Researcher: The target is a UPF0033 domain-containing protein from Candidatus Lokiarchaeota. What sort of site does it offer an antibody?

Modeller: A largely helical surface with adjoining loops. One part is rich in hydrophobic side chains, and beside it lies a polar, charged stretch.

Researcher: Here is the target sequence: MSIENLLHYKNMVIRKIDIKGQLCPLTFVYTKLALEELNKDDLLEVELDFLPAIKNIPENCKRQGLAELVEVRELNKNRDIYELVLKKL

And here is the starting antibody Fv: VH: EVKLVESGGGLVQPGGSLKLSCATSGFNVGDADLYWVRQNSEKRLEWVAFIIGKRDASFYADIVKGRFTISRDNAKNTLYLQMSRLKSEDTAMYYCTRLLTYYDEEISEYGLKIDWGQGTLVTVSA VL: DIQMTQTTSSLSASLGDRVTISCRASQDIWDMLNWYQQKPDGTVKLLIFYASNLESGVPSRFSGSGSGTDYSLTISNLEQEDIATYFCQQAYDLHLTFGGGTKLEIL

Predicted structure:
Amino acid sequence: MSIENLLHYKNMVIRKIDIKGQLCPLTFVYTKLALEELNKDDLLEVELDFLPAIKNIPENCKRQGLAELVEVRELNKNRDIYELVLKKL
Amino acid sequence: EVKLVESGGGLVQPGGSLKLSCATSGFNVGDADLYWVRQNSEKRLEWVAFIIGKRDASFYADIVKGRFTISRDNAKNTLYLQMSRLKSEDTAMYYCTRLLTYYDEEISEYGLKIDWGQGTLVTVSA
Amino acid sequence: DIQMTQTTSSLSASLGDRVTISCRASQDIWDMLNWYQQKPDGTVKLLIFYASNLESGVPSRFSGSGSGTDYSLTISNLEQEDIATYFCQQAYDLHLTFGGGTKLEIL
């Protein structure tokens, strides 16, 4: 592990969940549960295939003060698979 | 065949306690996403609590937080609602419901099923 | 919480009619709107999920439409069995909320 990676590790944790096949509001429920296991500034990567959740999850996170959206990644456009990167607040 | 049968309702004084049961068949209660929903005398429906099937996590409406506890017994395939410090506004028909989401690969569409029990009446009266 | 409003509390119609029941949300709910039918005996079933998707086994004379904050349930060719109370419910927020219901009566 490099010095840069060690310093990053000390300040931030990255967690990943897979919620493909889930629909609203369960998409947000699983995201919320994962965020509640994290500390401030940790990152959560959320893989999903229910397109409305791309909007729903960040809006619910913002309204509840849980996290902010950092990035939306397109993992497989043909299969509608995306990843949200959320920073725990 | 999915079935949900509520029981345990009755007449109770304010400040009292009651434990509702929802006996289920046709699915595993431990894998299911389950809700308690209530309907008051004015016919208004309110969500009360839910428990998610793949995690041991539960969520509550603000009006019942700290007074009600949702739980399940996987061996008995039964969902429970423990109610404490009951108030007159808790008077309602209590329904147990199951939410099932799935993906139908034949039509490339998501599906949703929501199954309701028949309800059990809770009356909180002096 | 997201408030759901059904301004029409009761509605009378004749067999064969087309009726529309309205539901309004206090904020955009992105089509995460379900419709339920509660029969007079108290039994409840899902009719429409996510604004416009017809649940399996529900007659095609039922349909849902709308977006944003304004949603509608339409019943075409009204039948006697459609006597019921109809509730909308948002599924956008974890704290699920229901409209006040619209009772449908057949003249």

How should I read the positions and outcomes?

Modeller: Numbering is sequential along each chain, with no antibody scheme. Residues marked heavy or light are the antibody's, and all others are the target's. The hydrophobic part of the site includes Leu23, Pro25, Leu26, Phe28, Val29 and Leu33, while the polar stretch includes Asn56, Glu59, Asn60 and Arg63. Every structure and outcome here is a computed prediction, with no laboratory measurement behind it.

Researcher: The first trial pairs heavy T101Y in CDR-H3 with light A91I in CDR-L3. What happens?

Modeller: The pair is predicted to be neutral, so the starting design remains the current lead. Heavy Thr101 rests against target Leu23. Tyrosine keeps that contact, reaches Leu26 and hydrogen bonds to the Cys24 backbone, while light 91 only grazes Cys24 and Pro25 before and after. However, CDR-H2 loses some packing and a salt bridge to Glu37, which may cancel the gains.

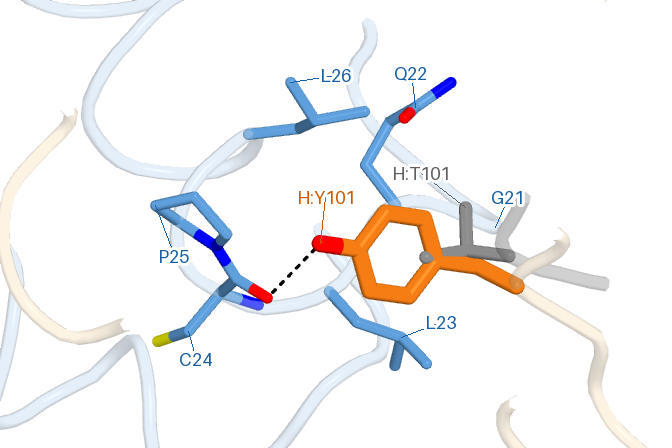
Heavy T101Y near target Leu23, Cys24 and Leu26, with the old side chain gray, the new one orange and target residues blue. Here and below, any dashes link polar atoms that lie close in one sampled model; the text follows the consensus of the predictions, so the two can differ.

Researcher: What about heavy T101Q on its own?

Modeller: The predicted effect is positive, and this becomes the current lead. Glutamine retains threonine's contact with target Leu23, adds packing against Gln22 and hydrogen bonds to the Leu23 backbone. Heavy Asp33 loses contact with Leu26. A longer, flexible side chain ending in an amide seems well suited to reaching this loop's backbone.

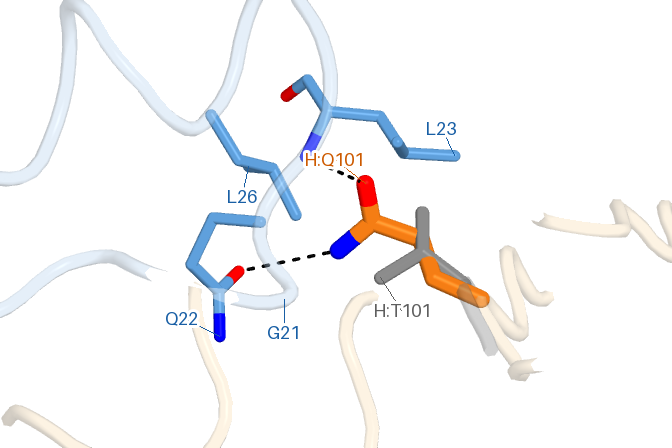
Heavy T101Q beside target Gly21, Gln22, Leu23 and Leu26.

Researcher: How does heavy A57I, in CDR-H2, fare with light D93H, in CDR-L3?

Modeller: They are predicted to be strongly deleterious and are dropped. In the current lead, heavy Ala57 sits against target Leu33, and light Asp93 forms a salt bridge with Arg63. The variant has no reliable modelled placement, so its contacts are unknown. Branched isoleucine might crowd Leu33, and histidine removes a negative charge, but neither swap can be blamed individually.

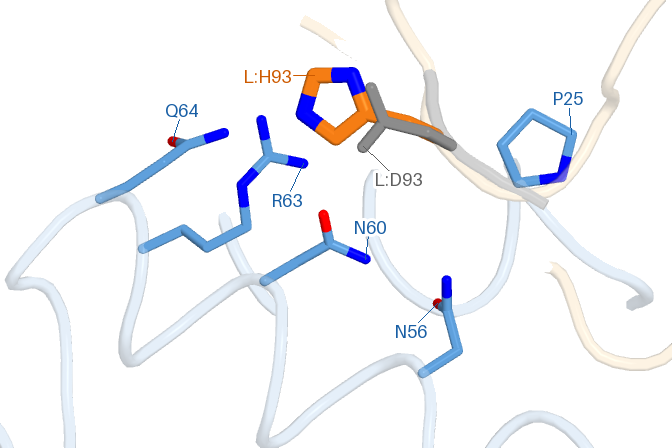
Light D93H with target Asn56, Asn60, Arg63 and Gln64.

Researcher: And light L96F, further along CDR-L3?

Modeller: That swap is predicted to be neutral, leaving the current lead in place. The leucine only brushes target Pro25, and phenylalanine finds no consistent contact with the target. The added ring apparently has little to engage from here.

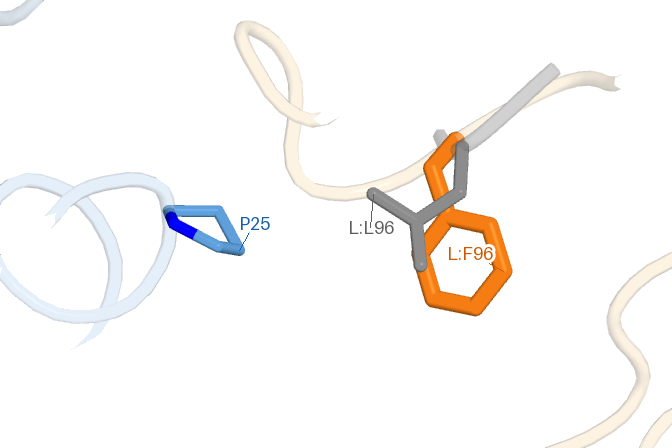
Light L96F and target Pro25.

Researcher: What comes of heavy F59N in CDR-H2 together with light Y92H in CDR-L3?

Modeller: The predicted effect is strongly negative, and neither is kept. Heavy Phe59 had covered target Val29 and Leu33. Light Tyr92 had lain against Asn56, with a backbone hydrogen bond there and a hydrogen bond to Glu59. The new complex cannot be modelled with confidence. Smaller, more polar residues may weaken both parts of the interface at once, though their separate effects are unknown.

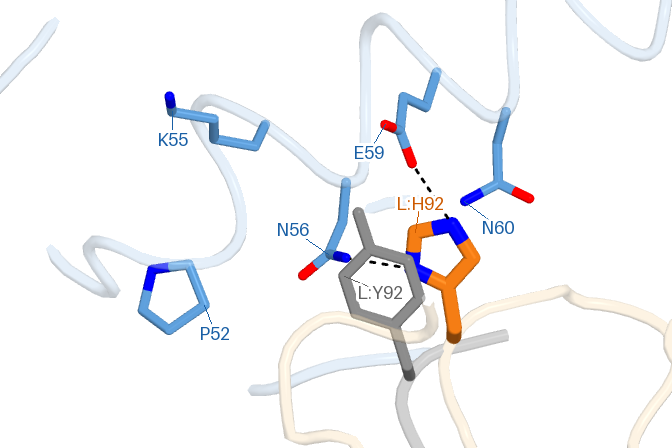
Light Y92H with target Lys55, Asn56, Glu59 and Asn60.

Researcher: What does heavy A57M do alone?

Modeller: It is predicted to be deleterious, so alanine stays. Methionine touches target Leu33 just as alanine does, gaining no new partner, while nearby heavy Ile52 loses its packing against Val29. The likely reading is that extra bulk here disturbs how CDR-H2 sits on the helix.

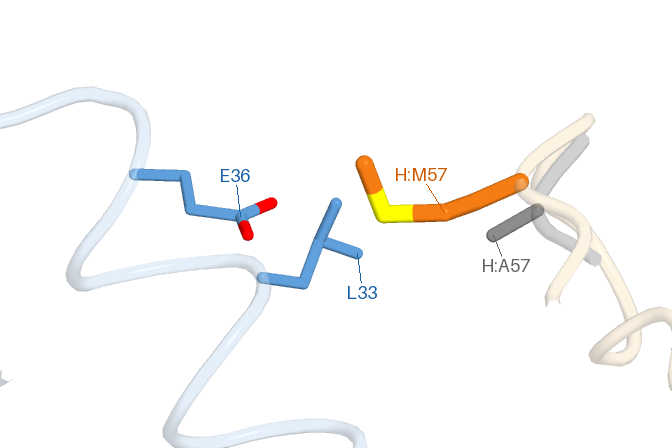
Heavy A57M beside target Leu33 and Glu36.

Researcher: How about light A91D/L94Y, both in CDR-L3?

Modeller: This pair is predicted to be beneficial and is carried forward. Light Leu94 contacted only target Val29, whereas tyrosine spreads across Pro25, Phe28 and Val29. Light Asp91, like the alanine, hardly reaches Cys24 and Pro25. Elsewhere, heavy Gln101 gains a hydrogen bond to the Cys24 backbone, and light Met32 loses Pro52. A broad ring covering a hydrophobic patch is a plausible explanation, but the trial does not isolate it.

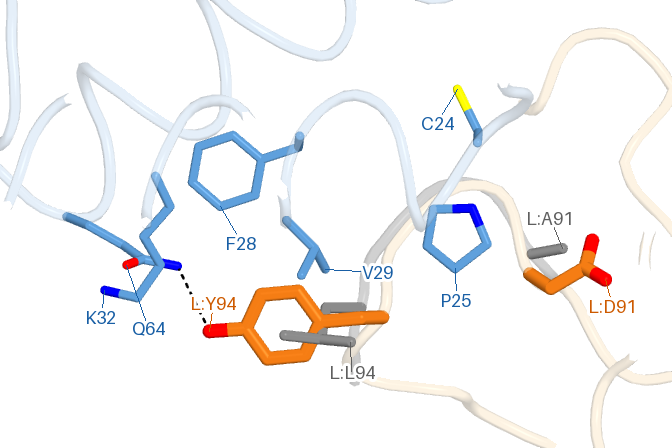
Light A91D/L94Y with target Cys24, Pro25, Phe28 and Val29.

Researcher: Suppose heavy F50Y, in CDR-H2, is combined with light Y94E.

Modeller: Then the predicted effect is strongly negative, and the current lead stands. Light Glu94 keeps target Phe28, forms a salt bridge with Lys32 and hydrogen bonds to Gln64, but gives up the tyrosine's packing against Pro25 and Val29. The ring at heavy 50 shifts from Leu26 to Val29, and light Tyr50 gains a hydrogen bond to the Cys24 backbone. The new polar contacts may not repay the lost hydrophobic cover, although the added hydroxyl at heavy 50 could also be costly.

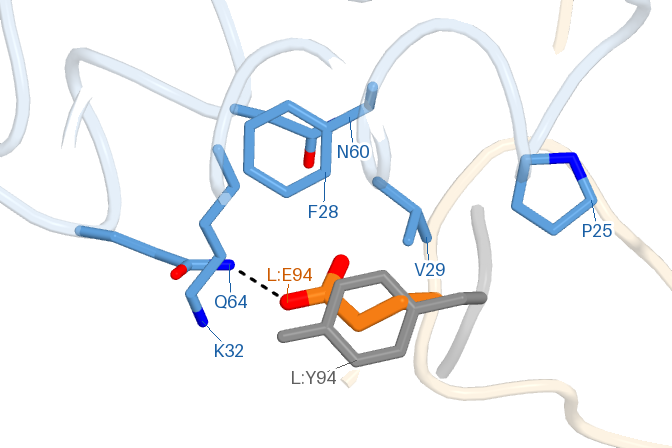
Light Y94E with target Pro25, Phe28, Val29, Lys32 and Gln64.

Researcher: Light Y92F removes just a hydroxyl. What is the outcome?

Modeller: It comes out neutral in the prediction and is not adopted. Phenylalanine loses the hydrogen bond to target Glu59 and the contact with Cys24. It does pack against Asn56 and Glu59, and its backbone hydrogen bonds to Asn56 and Asn60. The hydroxyl therefore looks dispensable, perhaps because these contacts compensate.

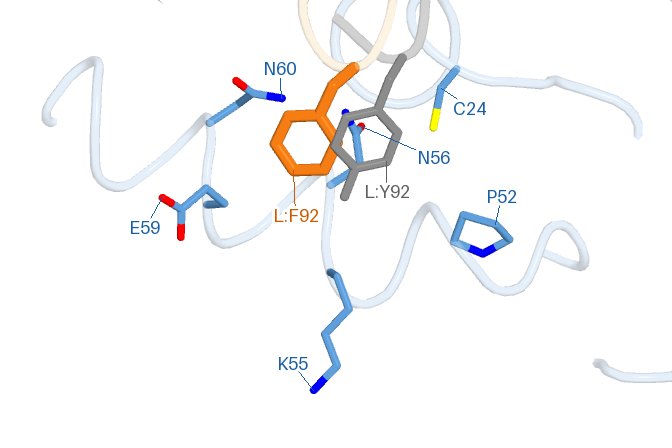
Light Y92F with target Cys24, Asn56, Glu59 and Asn60.

Researcher: What about heavy Y110G, in CDR-H3, with light Y94W?

Modeller: Together they are predicted to be strongly deleterious, and both are discarded. Heavy Tyr110 lay against target Gly21 and Leu23, whereas glycine scarcely reaches Leu23. Light Trp94 preserves the tyrosine's contacts and adds Lys32, and heavy Phe50 gains Val29. Removing a ring and making CDR-H3 more flexible could outweigh those additions, but the tryptophan may carry its own penalty.

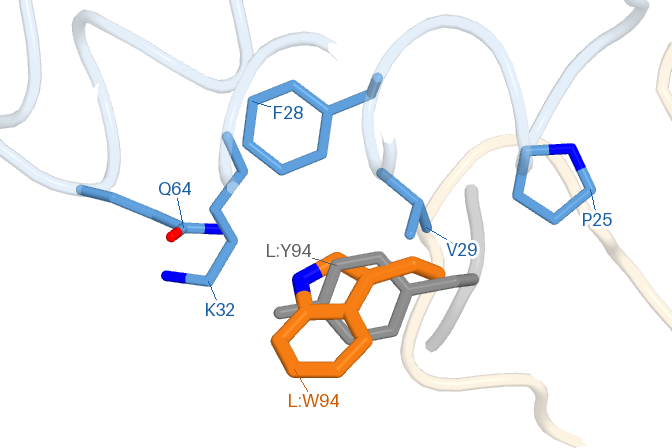
Light Y94W with target Pro25, Phe28, Val29 and Lys32.

Researcher: And heavy K54V, in CDR-H2?

Modeller: Its predicted effect is negative, so lysine remains. The lysine only skims target Tyr30. Valine packs against that ring, but neighbouring heavy Arg55 stops doing so. The new contact thus replaces an existing one, which may have been worth more.

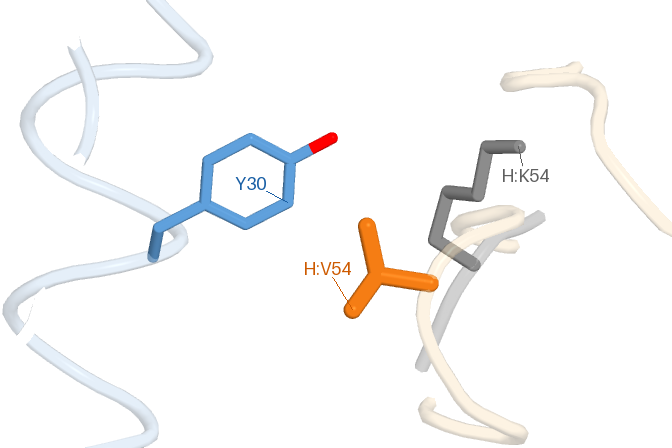
Heavy K54V and target Tyr30.

Researcher: How does light D91N/Y92N compare?

Modeller: It is predicted to be neutral, and the current lead is unchanged. Light Asn91 settles against target Pro25, which aspartate only grazed. Light Asn92 loses the tyrosine's packing and its bond to Glu59, but hydrogen bonds to Asn56 and, through its backbone, to Asn56 and Asn60. Heavy Gln101 trades its Cys24 bond for contacts with Gln22, and light Met32 regains Pro52. These gains may balance the missing ring.

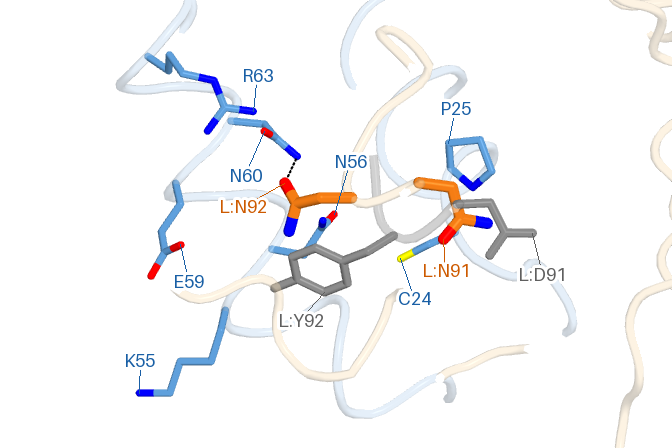
Light D91N/Y92N with target Pro25, Asn56, Glu59 and Asn60.

Researcher: What happens with light W30D/Y92W, spanning CDR-L1 and CDR-L3?

Modeller: The predicted effect is positive, making this the current lead. Light Trp30 had packed against target Pro52 and Lys55, and aspartate keeps only a faint touch on Pro52. Light Trp92 now lies along Lys55, Asn56 and Glu59, retaining hydrogen bonds to Asn56 and Glu59 but leaving Cys24. Light Asp28 gains a salt bridge with Lys55, and light Tyr50 engages target Phe50 and the Cys24 backbone. The swaps may cooperate, with the larger ring covering the helix while a more acidic CDR-L1 suits Lys55.

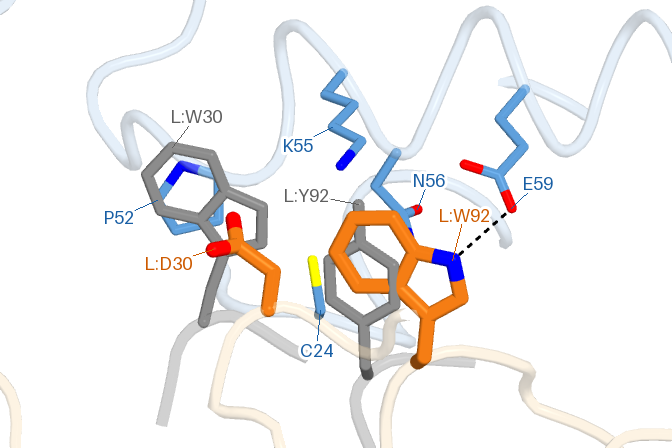
Light W30D/Y92W with target Pro52, Lys55, Asn56 and Glu59.

Researcher: And heavy I52V, in CDR-H2, alongside light D91W?

Modeller: They are predicted to be beneficial, and both join the current lead. Heavy Val52 keeps isoleucine's contacts with target Val29 and Tyr30. Light Trp91 packs against Cys24, whereas aspartate had come to rest on Pro25.

Around them, heavy Asp33 gains Leu26, heavy Leu99 gains Pro25, and heavy Gln101 bonds to the Gly21 backbone. In exchange, heavy Phe50 loses Leu26, heavy Tyr110 loses Gly21, and heavy Arg55 loses its salt bridge to Glu37. Replacing a charge with a ring beside nonpolar residues may help, as may the trimmer valine, but the credit cannot be divided.

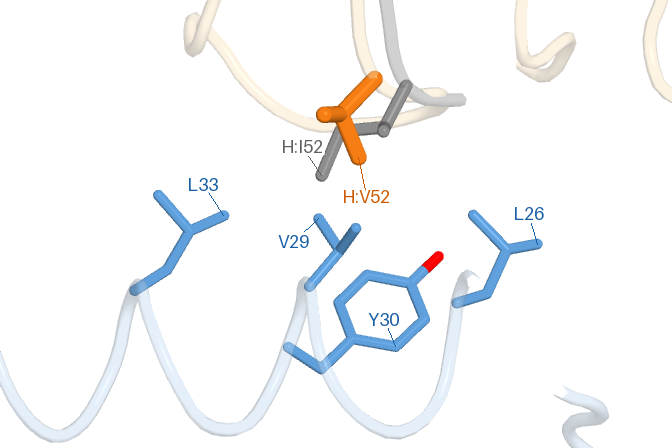
Heavy I52V with target Leu26, Val29, Tyr30 and Leu33.

Researcher: What does light D93N do?

Modeller: The swap is predicted to be neutral, so aspartate is retained. Asparagine gives up the salt bridge with target Arg63 and makes only glancing contact with Pro25, Asn60 and Arg63. Heavy Gln101 also loses its bond to Gly21. The salt bridge seems to contribute little overall, possibly because water competes for those charges.

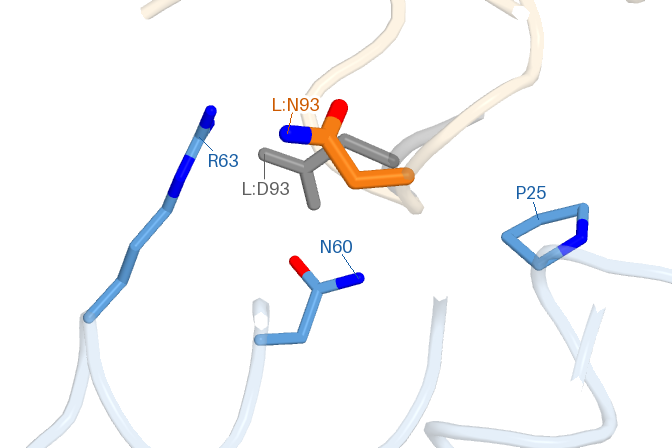
Light D93N with target Pro25, Asn60 and Arg63.

Researcher: How does heavy F59H fare with light Y94W?

Modeller: The predicted effect is negative, and neither is carried forward. Heavy Phe59 packed against target Val29 and Lys32, while histidine merely brushes Lys32 and Leu33. Light Trp94 covers the same residues that tyrosine now does: Pro25, Phe28, Val29 and Lys32. Heavy Arg55 recovers its salt bridge, and heavy Leu99 gains Leu26. Lost packing at heavy 59 is a reasonable suspect, though the tryptophan is not tested alone.

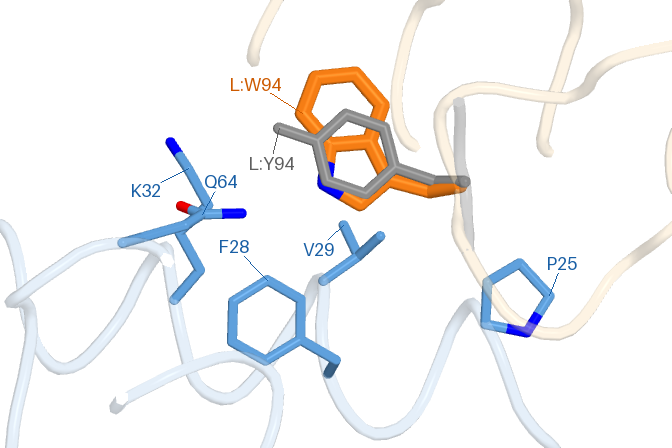
Light Y94W beside target Pro25, Phe28, Val29, Lys32 and Gln64.

Researcher: Which design is best overall?

Modeller: The one carrying heavy I52V/T101Q and light W30D/A91W/Y92W/L94Y relative to the start. Their combined predicted effect is strongly positive, and the interface is modelled with confidence.

Its sequence is: VH: EVKLVESGGGLVQPGGSLKLSCATSGFNVGDADLYWVRQNSEKRLEWVAFIVGKRDASFYADIVKGRFTISRDNAKNTLYLQMSRLKSEDTAMYYCTRLLQYYDEEISEYGLKIDWGQGTLVTVSA VL: DIQMTQTTSSLSASLGDRVTISCRASQDIDDMLNWYQQKPDGTVKLLIFYASNLESGVPSRFSGSGSGTDYSLTISNLEQEDIATYFCQQWWDYHLTFGGGTKLEIL

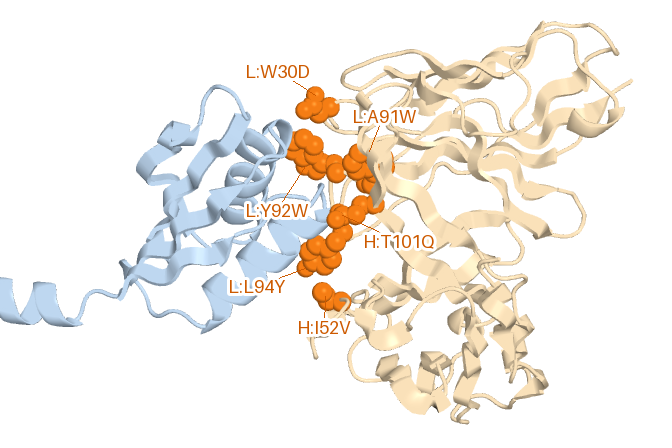
The whole final complex, with the target pale blue, the antibody pale orange and side chains that differ from the start as orange spheres.

Researcher: So what does this target want from a binder?

Modeller: The predictions favor hydrophobic and aromatic cover from target Pro25 to Leu33, supplied by tyrosine at light 94, phenylalanine at heavy 50 and 59, and compact valine and alanine at heavy 52 and 57. At the loop from Gly21 to Cys24, they favor glutamine at heavy 101 for backbone hydrogen bonding, the only gain traced to a single swap, with heavy Tyr110 and light Trp91 packing nearby. Along Asn56 and Glu59, the best design uses tryptophan at light 92, although phenylalanine and, in a paired swap, asparagine are tolerated, both keeping the backbone bond to Asn56. The charge at light 93 appears optional.

They disfavor extra bulk at heavy 57 and valine at heavy 54. Paired swaps also caution against small or polar replacements for the rings at heavy 59, heavy 110 and light 94, and give no support to enlarging light 94 to tryptophan. Judge any new contact by what the rest of the modelled interface gives up for it.